# Minibinder substitutions against a bacterial 3-keto-disaccharide hydrolase domain-containing protein

The binder covers a surface of loops on its target, a bacterial 3-keto-disaccharide hydrolase domain-containing protein. These loops mix aromatic rings with acidic side chains and glycine-containing stretches of backbone.

Target sequence: MAAASAACGTAQAPAPANDPDAREWIQLFNGRDLEGWTPKFSKHPLGENLHDTFRVQDGQLQVRYDNWTTFDGEFGHLFYARPYSYYRLAAEYRFVGTQVPGGPEWAIRNNGLMLHSPDPKTMLRDQDFPISIEVQLLGGLGSGPRTTANLCTPGSNVVMNGVLHTDHCTNSTSATYDGDQWVRVEVEVHGDELIRHIIDGQTVLEYTKPQMGGGAVDPVDPAIKIDGTPMTSGFISIQAETAPADFRKIELLDLEGCTDPAASNYKRYYVKSNPAACRP

Starting minibinder, 89 residues: MKKLSVNIFVKFKNGEVKSLEYQIKNYMLHFALFKFMMKVIKKLNKGEDAVGEVYEYTDNGKKYRLTLIEVIEDPEEGTVTLIFELEEI

Here is the predicted structure of the unmutated complex.
């Protein structure tokens, strides 16, 4: 028996109620491509993905040196499109393969989550590293301890135990992660008030008052690097520092937002109020 | 000789000479040596003498000077050895 006329209804389901405890993680890596990310390699202009070093395969953001003959100081950073100030960053990474020929020994099985950087448009062509707080990611070497989620400070310093801390790198208290295993690192960032590195649910390093200072960023525009300037927000990047690596997840929980419990977009986990973000 | 292997040694104030491999914990020294080595290798590839050149850096609020004091080439092994002297200034 043939046609019945279709009735077209316009009823809409009510919007779901806000759960103020539901964590709304932003997937900085989308699992498919590098949308939202911009590469900067030392000695090369912003936007050039030198030798196709950053790529996406098998749902993973990959750092690869298979198209390189040798390393000649071309440190690379892949920047996310917008800056943040108050957040929890999480990444799942592993080291694979072997270091590019000519890479320095200190950079074997080495990467970093670079935080609080000035806009990458301000980096000079030949600048080695962005001004940043580096959450250094290290893989073990098969013998001896080698901690991960360490602190390094290209163009920056921090305060530890109430004292300005100017060591370029400082080890965390993490375990050593040998082989090609996946490791989850998390970083809690509250502007310049607190930064905390977390492995296996444990705080492994903590400091305050990131500020410009230190070295390893030259050449750098002196109008940008003004020593003592607080680093309260900035851009996030991951490294190509001579070692192949994979990232299967890079996600961020924004801790800045509407703190008015009556608002429709209130979240209990926000630590920084932004009244302009409140929605009825 | 297809690729050049570079060995780096540092002579300290006390006269002790150590391979860079045994000093991996001092990042700023390792970074400075890497940058200076790359400049030296570029000069050697042009046939220029780099002995006596200096590289200065700051670490933990103190200034240091690296001076290239010796270049030892071994064409049979395909290696170049660079010996630097480190001093606080």
């Amino acid at each position: 028996m043939a046609a019945a006329s279709a009735a077209c209804g316009t009823a809409q389901a009510p919007a779901p109620a806000n759960d103020p405890d539901a964590r709304e993680w932003i997937q900085l890596f989308n699992g498919r491509d590098l949308e939202g990310w911009t590469p900067k390699f030392s000695k090369h202009p912003l936007g050039e993905n030198l030798h196709d070093t950053f790529r996406v395969q098998d749902g993973q953001l990959q750092v690869r040196y298979d198209n390189w003959t040798t390393f000649d100081g071309e440190f690379g950073h892949l920047f996310y499109a917008r800056p943040y100030s108050y957040y929890r960053l999480a990444a799942e990474y592993r080291f694979v393969g072997t270091q590019v020929p000519g890479g320095p020994e200190w950079a074997i099985r080495n990467n970093g989550l670079m935080l609080h950087s000035p806009d990458p448009k301000t980096m000079l062509r030949d600048q080695d590293f962005p001004i940043s707080i580096e959450v250094q990611l290290l893989g073990g070497l098969g013998s001896g301890p080698r901690t991960t989620a360490n602190l390094c400070t290209p163009g920056s310093n921090v305060v530890m135990n109430g004292v300005l801390h100017t060591d370029h790198c400082t080890n965390s208290t993490s375990a050593t992660y040998d082989g090609d295993q996946w490791v989850r690192v998390e970083v809690e960032v509250h502007g310049d008030e607190l930064i905390r590195h977390i492995i296996d649910g444990q705080t492994v390093l903590e400091y305050t008052k990131p500020q410009m200072g230190g070295g390893a960023v030259d050449p750098v525009d002196p109008a940008i690097k003004i020593d003592g300037t607080p680093m309260t927000s900035g851009f996030i990047s991951i490294q190509a520092e001579t070692a192949p690596a994979d990232f299967r997840k890079i996600e961020l929980l924004d801790l800045e937002g509407c703190t008015d419990p009556a608002a429709s977009n209130y979240k209990r986990y926000y630590v920084k109020s932004n009244p302009a973000a409140c929605r009825p | 000789m297809k690729k050049l292997s570079v060995n780096i040694f540092v002579k300290f104030k006390n006269g002790e000479v150590k391979s860079l491999e045994y000093q991996i914990k001092n990042y700023m020294l390792h970074f400075a040596l890497f940058k200076f080595m790359m400049k030296v290798i570029k000069k050697l590839n042009k046939g220029e003498d780099a002995v006596g050149e200096v590289y200065e850096y700051t670490d933990n609020g103190k200034k240091y000077r690296l001076t290239l004091i010796e270049v030892i080439e071994d064409p049979e092994e395909g290696t170049v050895t660079l010996i630097f002297e480190l001093e606080e200034i």

The binder's first helix supplies most of the starting interface through Tyr27, Met28, His30, Phe31, Phe34, Lys35 and Met38. All structures and outcomes here come from computation, with no affinity measured. Each round applies substitutions to the incumbent, the best design so far, and is compared with it. Substitutions always refer to the binder.

## Round 1: positions 26 and 38

With p.Asn26Lys and p.Met38Arg, predicted affinity falls sharply. Binder Asn26 is a loop residue with no lasting target contact, while Met38 on the helix rests against target Asp72 and Gly73. The variant cannot be placed reliably, so its new contacts are unknown. Arginine might seem suited to a neighbouring aspartate, but target Lys43 is also nearby and could oppose it. Neither substitution is kept.

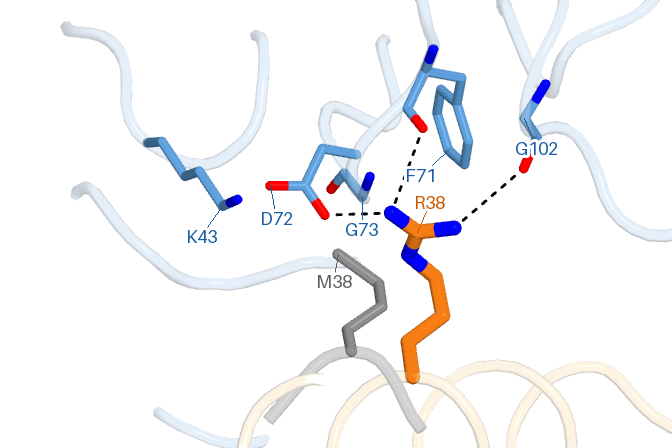
Close-up of p.Met38Arg, with the old side chain in gray, the new one in orange, and target Lys43, Phe71, Asp72 and Gly73 in blue. In every panel, a dashed line is a polar contact in that particular model; the description keeps to bonds found in a majority of the models.

## Round 2: positions 24 and 35

The pair p.Ile24Tyr and p.Lys35Arg underperforms the incumbent in silico. In a binder loop, Tyr24 gains contacts that isoleucine lacks, hydrogen bonding to target Gln136 and Asn150 and touching target Cys169 and Asn171. On the helix, Arg35 preserves lysine's packing and salt bridge with target Asp128. These contacts do not explain the decline, and the starting design stays.

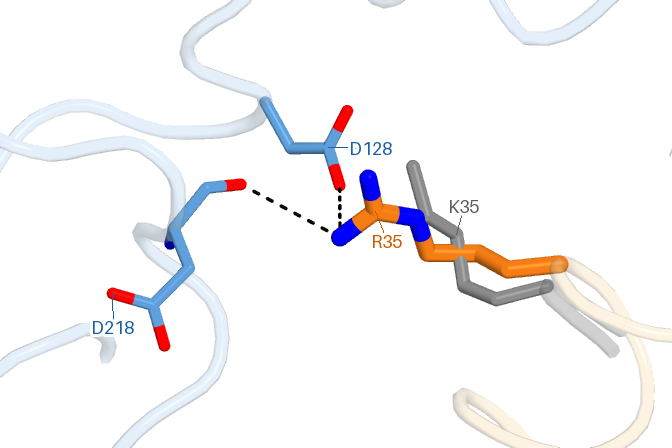
The p.Lys35Arg substitution beside target Asp128 and Asp218.

## Round 3: positions 34 and 61

Together, p.Phe34Gln and p.Gly61Arg are expected to reduce affinity greatly. Binder Phe34 lies against target Phe71 and Pro104, whereas the loop residue Gly61 only grazes target Thr166. No dependable complex emerges, and the pair is dropped. Polar glutamine is plausibly a poor replacement for a ring among nonpolar neighbours, although losing a flexible loop glycine could also matter.

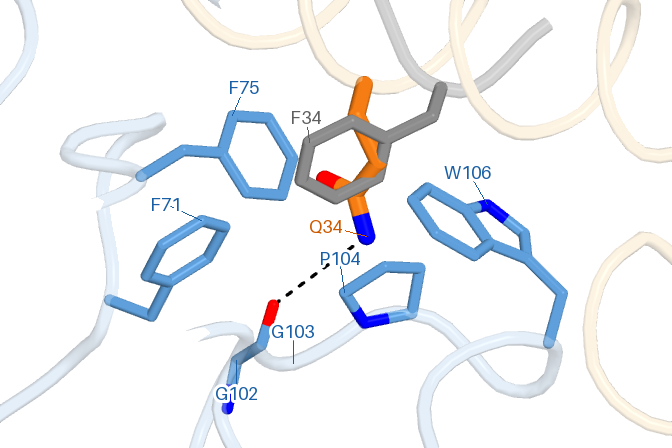
The p.Phe34Gln substitution among target Phe71, Phe75, Pro104 and Trp106.

## Round 4: positions 21, 24, 28 and 34

For p.Glu21Asp, p.Ile24His, p.Met28Arg and p.Phe34Leu, predicted affinity is much lower. In the incumbent, Glu21 sits near the like charge of target Glu105, Ile24 has no steady partner, and Met28 leans on target His168. Aspartate keeps the negative charge at 21, while leucine removes the ring that meets target Phe71 and Pro104. The variant's placement is uncertain, and the four effects cannot be separated. None is carried forward.

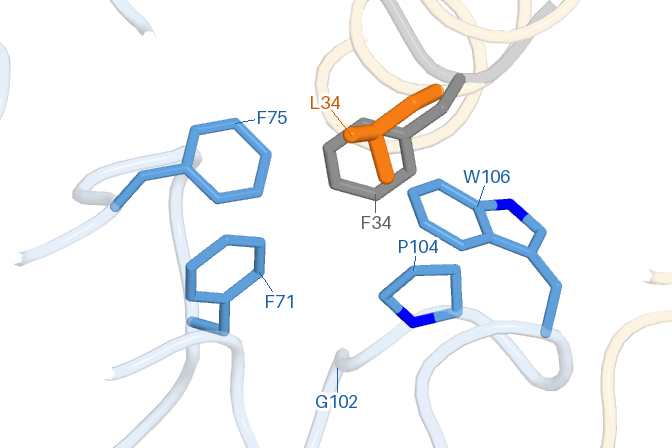
The p.Phe34Leu substitution with target Phe71, Phe75, Pro104 and Trp106.

## Round 5: positions 34 and 35

Combining p.Phe34Leu with p.Lys35Tyr makes predicted affinity fall steeply. These helix neighbours have different jobs: Phe34 provides nonpolar contact with target Phe71 and Pro104, and Lys35 forms a salt bridge with target Asp128. Leucine lacks a flat face and tyrosine lacks a positive charge, which together may explain why no reliable binding mode appears. The incumbent stands.

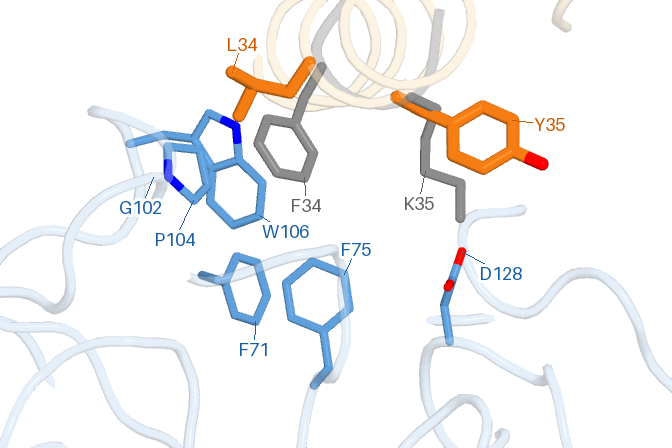
The p.Phe34Leu and p.Lys35Tyr variant laid onto the earlier design's pose, near target Phe71, Pro104, Trp106 and Asp128.

## Round 6: positions 21, 27, 34 and 35

A variant carrying p.Glu21His, p.Tyr27Leu, p.Phe34Leu and p.Lys35Glu underperforms badly in silico. It has no well-defined position on the target and is discarded. Besides the ring at 34, it gives up the ring of binder Tyr27, which touches target Trp106, His168 and Cys169. It also reverses the charge facing target Asp128. Any relief from removing the acid near target Glu105 is apparently outweighed.

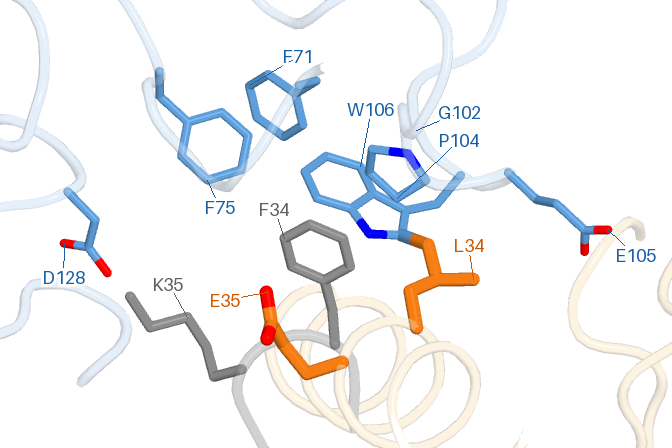
The p.Phe34Leu and p.Lys35Glu substitutions with target Phe71, Pro104, Glu105, Trp106 and Asp128.

## Round 7: positions 30 and 60

After p.His30Asp and p.Asn60Tyr, predicted affinity is far lower. The incumbent's His30 rests on target Trp106, and its loop residue Asn60 hydrogen bonds to target Thr166. A small, charged aspartate may suit the tryptophan ring poorly, and tyrosine may be awkwardly large in the loop. The modelled complex is too uncertain to tell, and both substitutions are left behind.

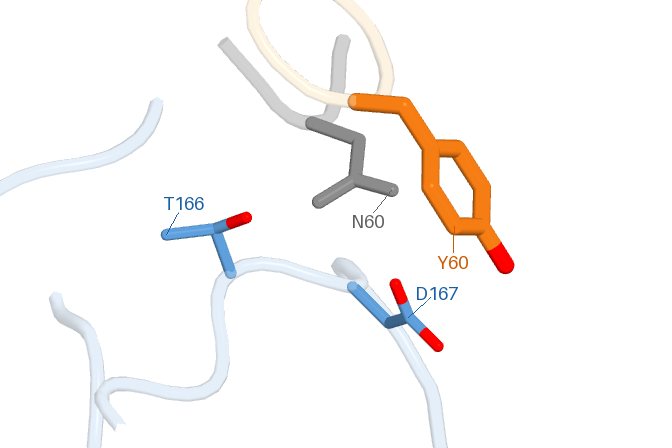
The p.Asn60Tyr substitution near target Thr166 and Asp167, with the variant laid onto the earlier design's pose.

## Round 8: positions 21 and 30

Introducing p.Glu21Arg and p.His30Val leaves predicted affinity essentially unchanged. Binder Arg21 turns a like-charge encounter with target Glu105 into a salt bridge, and Val30 maintains the contact with target Trp106. Histidine therefore seems dispensable at 30. The new bridge may be worth little, or a cost from valine may offset it. The starting design remains the incumbent.

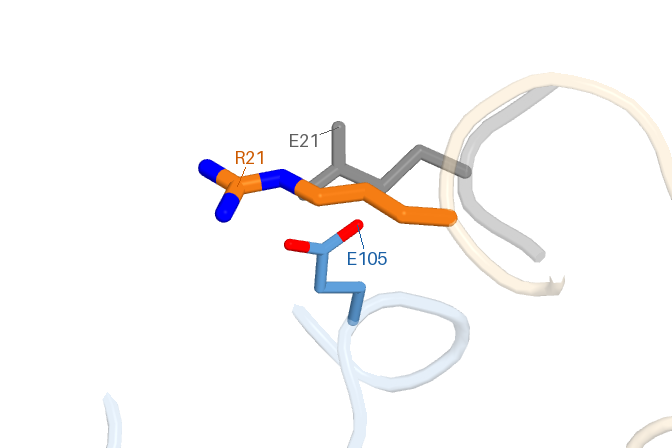
The p.Glu21Arg substitution beside target Glu105.

## Round 9: positions 21 and 35

The substitutions p.Glu21His and p.Lys35Asn are expected to reduce affinity severely. Histidine removes a negative charge near target Glu105, but short, neutral asparagine cannot reproduce lysine's salt bridge with target Asp128. Since position 21 accepts a different residue in round 8, the lysine is the likelier loss, though neither change is tested alone. The variant has no trustworthy placement and is not retained.

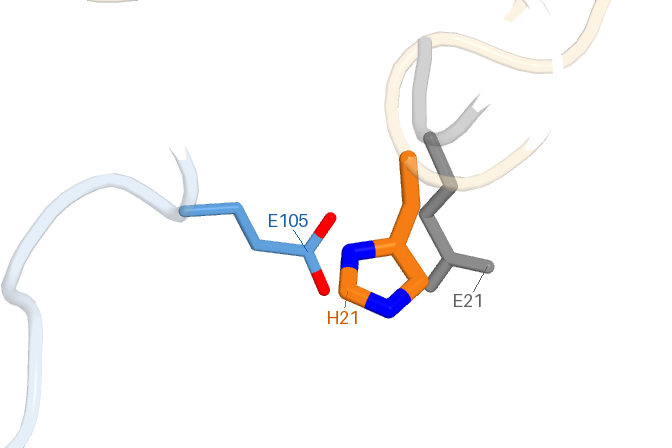
The p.Glu21His substitution near target Glu105, with the variant laid onto the earlier design's pose.

## Round 10: positions 28, 34, 35 and 42

With p.Met28Ala, p.Phe34Asn, p.Lys35Arg and p.Lys42Arg, all on the helix, predicted affinity falls a long way. The arginines conserve charge, at 35 opposite target Asp128 and at 42 near the like-charged target Lys43. Alanine and asparagine remove nonpolar surface that meets target His168, Phe71 and Pro104. Lost packing is a reasonable explanation, but the new interface cannot be modelled with confidence. The incumbent is unchanged.

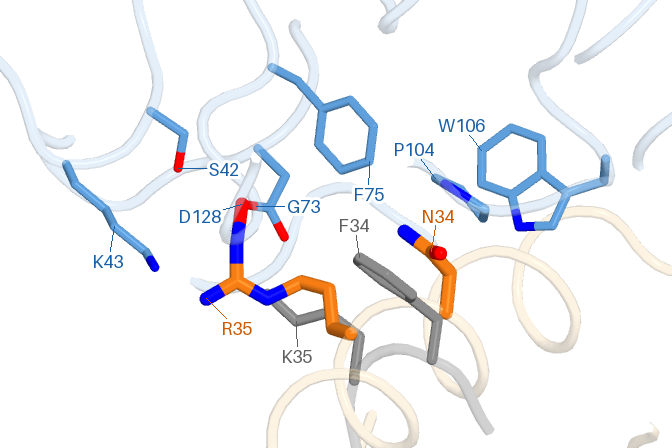
The p.Lys35Arg and p.Phe34Asn substitutions with target Lys43, Phe75, Pro104, Trp106 and Asp128.

## Round 11: positions 31 and 38

The combination of p.Phe31Lys and p.Met38Arg underperforms by a wide margin in silico. Binder Phe31 occupies the middle of the interface, among target Phe75, Trp106, Asp128, Phe129 and Ala216. Lysine could in principle pair with the aspartate, but burying its charge among rings is probably costly. Arg38, replacing the methionine beside target Asp72 and Gly73, also features in the decline of round 1 and may share the blame. No convincing complex results, and neither change survives.

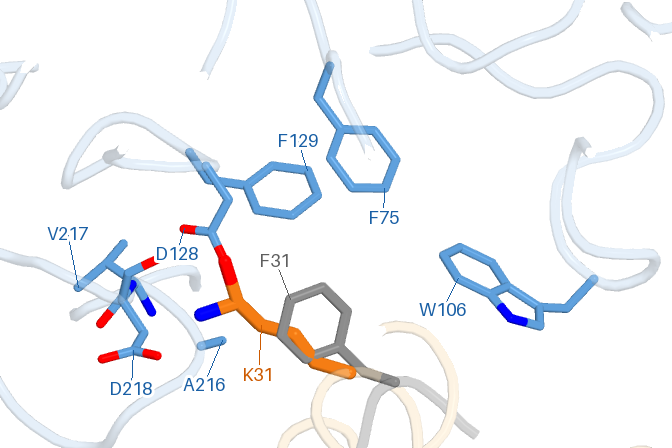
The p.Phe31Lys substitution among target Phe75, Trp106, Asp128, Phe129 and Ala216.

## Round 12: positions 38 and 60

With p.Met38Leu and p.Asn60Lys, predicted affinity rises. Binder Leu38 keeps methionine's contact with target Asp72, though not with Gly73. In the binder loop, Lys60 trades asparagine's hydrogen bond to target Thr166 for packing and a salt bridge with target Asp167. A long, positive side chain suits that acidic neighbour, but its contribution cannot be separated from leucine's. Both substitutions enter the new incumbent.

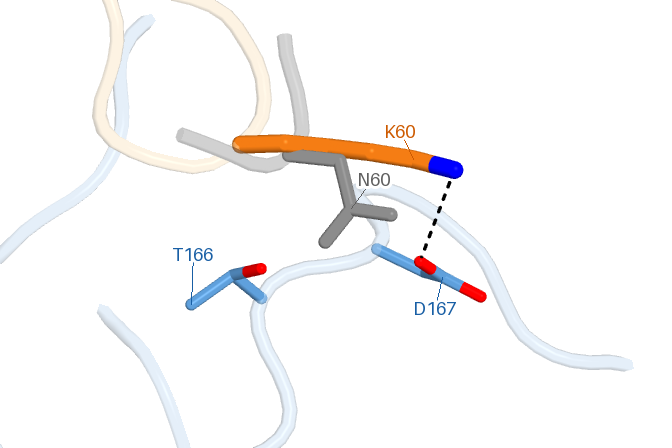
The p.Asn60Lys substitution beside target Thr166 and Asp167.

## Round 13: positions 28 and 60

Applying p.Met28Pro and p.Lys60Asp gives about the same predicted affinity. Binder Met28 touches target His168 and Ala216, whereas proline reaches only His168. Asp60 gives up the bridge to target Asp167, hydrogen bonds to target Asn157 and the Gly214 backbone, and approaches the like charge of target Asp227.

The binder also shifts. Its Phe31 leaves target Phe75 and Asp128 and meets target His168, while its Thr58 gains hydrogen bonds to target Asp218. Gains and losses appear to balance, and the round 12 design stays.

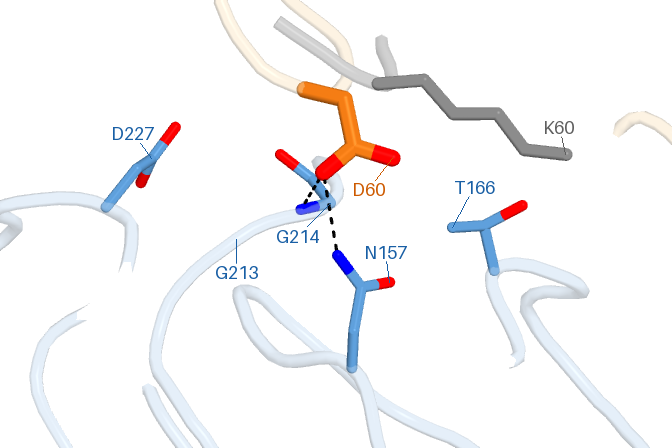
The p.Lys60Asp substitution near target Asn157, Gly214 and Asp227, with the old binder laid onto the new pose.

## Round 14: positions 27, 30, 31 and 34

A variant carrying p.Tyr27Phe, p.His30Gln, p.Phe31Tyr and p.Phe34Tyr outperforms the incumbent in silico. Binder Phe27 still meets target Trp106 and His168, and Gln30 still meets Trp106. Tyr31 retains target Trp106, Asp128, Phe129 and Ala216, loses Phe75, and adds a hydrogen bond to Asp128. Binder Tyr34 keeps target Phe71 and Pro104, extends to Phe75 and Trp106, and hydrogen bonds to the target Gly102 backbone.

Elsewhere, binder Tyr55 hydrogen bonds to target Asp218, and binder Lys35 to that residue's backbone. Lys35 loses its packing against target Asp128 but keeps the salt bridge. Binder Lys42 loses both a bridge to target Asp72 and its closeness to target Lys43.

The tyrosines plausibly help by adding hydroxyls while preserving ring packing, although no substitution is isolated. All four pass into the new incumbent.

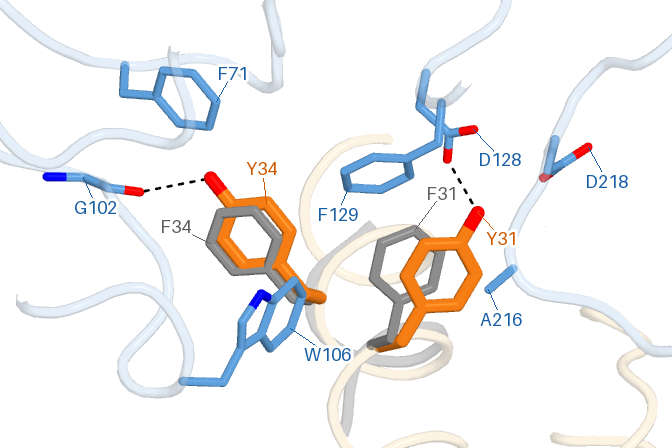
The p.Phe31Tyr and p.Phe34Tyr substitutions with target Phe71, Gly102, Trp106, Asp128 and Phe129.

## Round 15: positions 31 and 34

Together, p.Tyr31Gly and p.Tyr34Met are expected to reduce affinity drastically. Both rings that meet target Trp106 disappear, along with the hydroxyls available to target Asp128 and Gly102. Glycine may also weaken the helix, and flexible methionine is probably an incomplete stand-in for a ring. The variant finds no reliable seat on the target, so the incumbent holds.

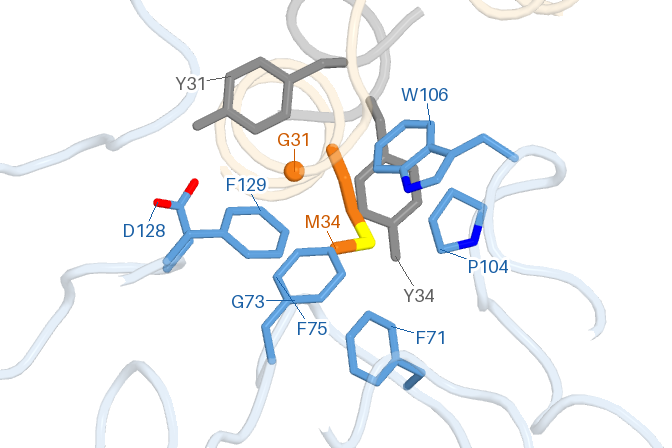
The p.Tyr31Gly and p.Tyr34Met variant laid onto the earlier design's pose, near target Phe71, Phe75, Trp106 and Asp128.

## Round 16: positions 28 and 60

For p.Met28His and p.Lys60Tyr, predicted affinity is much lower. Binder His28 keeps methionine's contacts with target His168 and Gly215 but loses Ala216. Tyr60 leaves target Asp167 to rest on target Thr166 and hydrogen bond to its backbone. Binder Lys42 regains its bridge to target Asp72 and its proximity to target Lys43.

At the centre, binder Tyr31 and Tyr34 both lose target Trp106, and Tyr34 also loses target Phe75. This loosened aromatic packing may outweigh the new polar contacts. The pair is rejected.

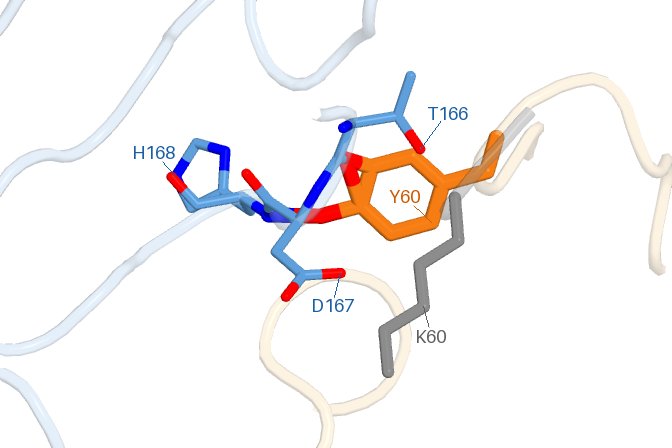
The p.Lys60Tyr substitution beside target Thr166, Asp167 and His168.

## Round 17: positions 21, 27, 28 and 31

After p.Glu21Leu, p.Phe27Val, p.Met28Val and p.Tyr31Phe, predicted affinity falls sharply. Binder Glu21 only brushes target Glu105, but Phe27 and Met28 between them cover target Trp106, His168, Gly215 and Ala216. Valine has less reach and suits helices less well. Phe31 cannot make tyrosine's hydrogen bond to target Asp128, yet earlier incumbents accommodate it, so the valines are stronger suspects. No dependable structure is available to check this, and the incumbent remains.

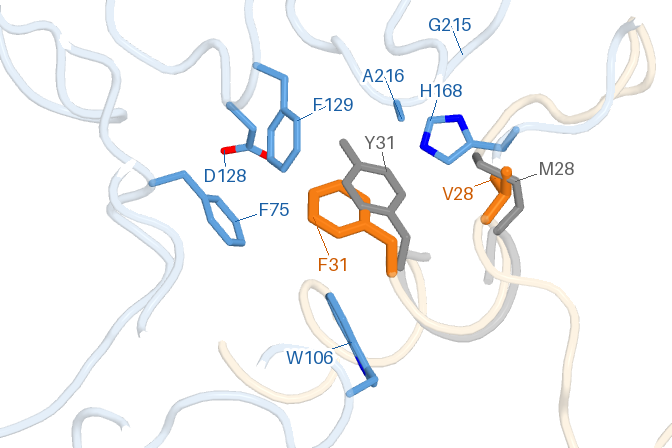
The p.Tyr31Phe and p.Met28Val substitutions with target Trp106, Asp128, His168, Gly215 and Ala216.

## The resulting design

The round 14 design is the best overall, with a confidently modelled interface and far higher predicted affinity than the start. It carries p.Tyr27Phe, p.His30Gln, p.Phe31Tyr, p.Phe34Tyr, p.Met38Leu and p.Asn60Lys.

Final sequence: MKKLSVNIFVKFKNGEVKSLEYQIKNFMLQYALYKFMLKVIKKLNKGEDAVGEVYEYTDKGKKYRLTLIEVIEDPEEGTVTLIFELEEI

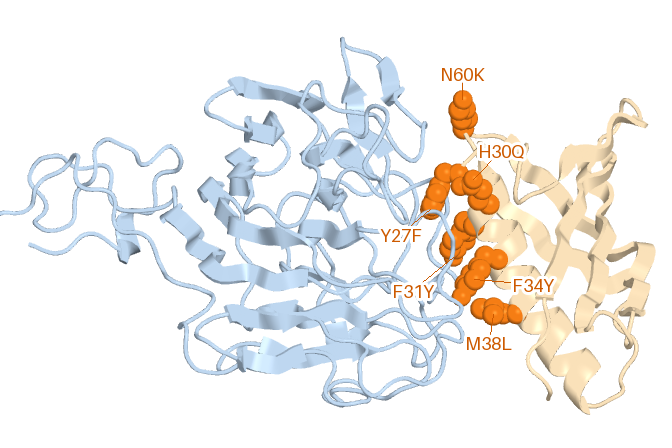
The whole final complex, with the target in pale blue, the binder in pale orange, and side chains that differ from the start as orange spheres.

## What this target wants from a binder

The predictions favor a helix that presents aromatic rings at binder positions 27, 31 and 34 around target Trp106. Tyrosine at 31 and 34 combines packing with hydrogen bonds to target Asp128 and the Gly102 backbone. They also favor lysine at 35, bridging to target Asp128, and methionine at 28, reaching from target His168 to Ala216. Position 30 appears more permissive, accommodating histidine, valine or glutamine. At the edges, the favored pairing is Leu38 with Lys60, which lies against target Asp167.

Because substitutions always come in groups, these preferences are inferences. The predictions argue against non-aromatic residues at 27, 31 or 34, replacing Lys35, aspartate at 30, arginine at 38 and tyrosine at 60. Extra polar contacts at the rim do not reliably raise predicted affinity, and the favored designs add them while keeping the central aromatic packing intact.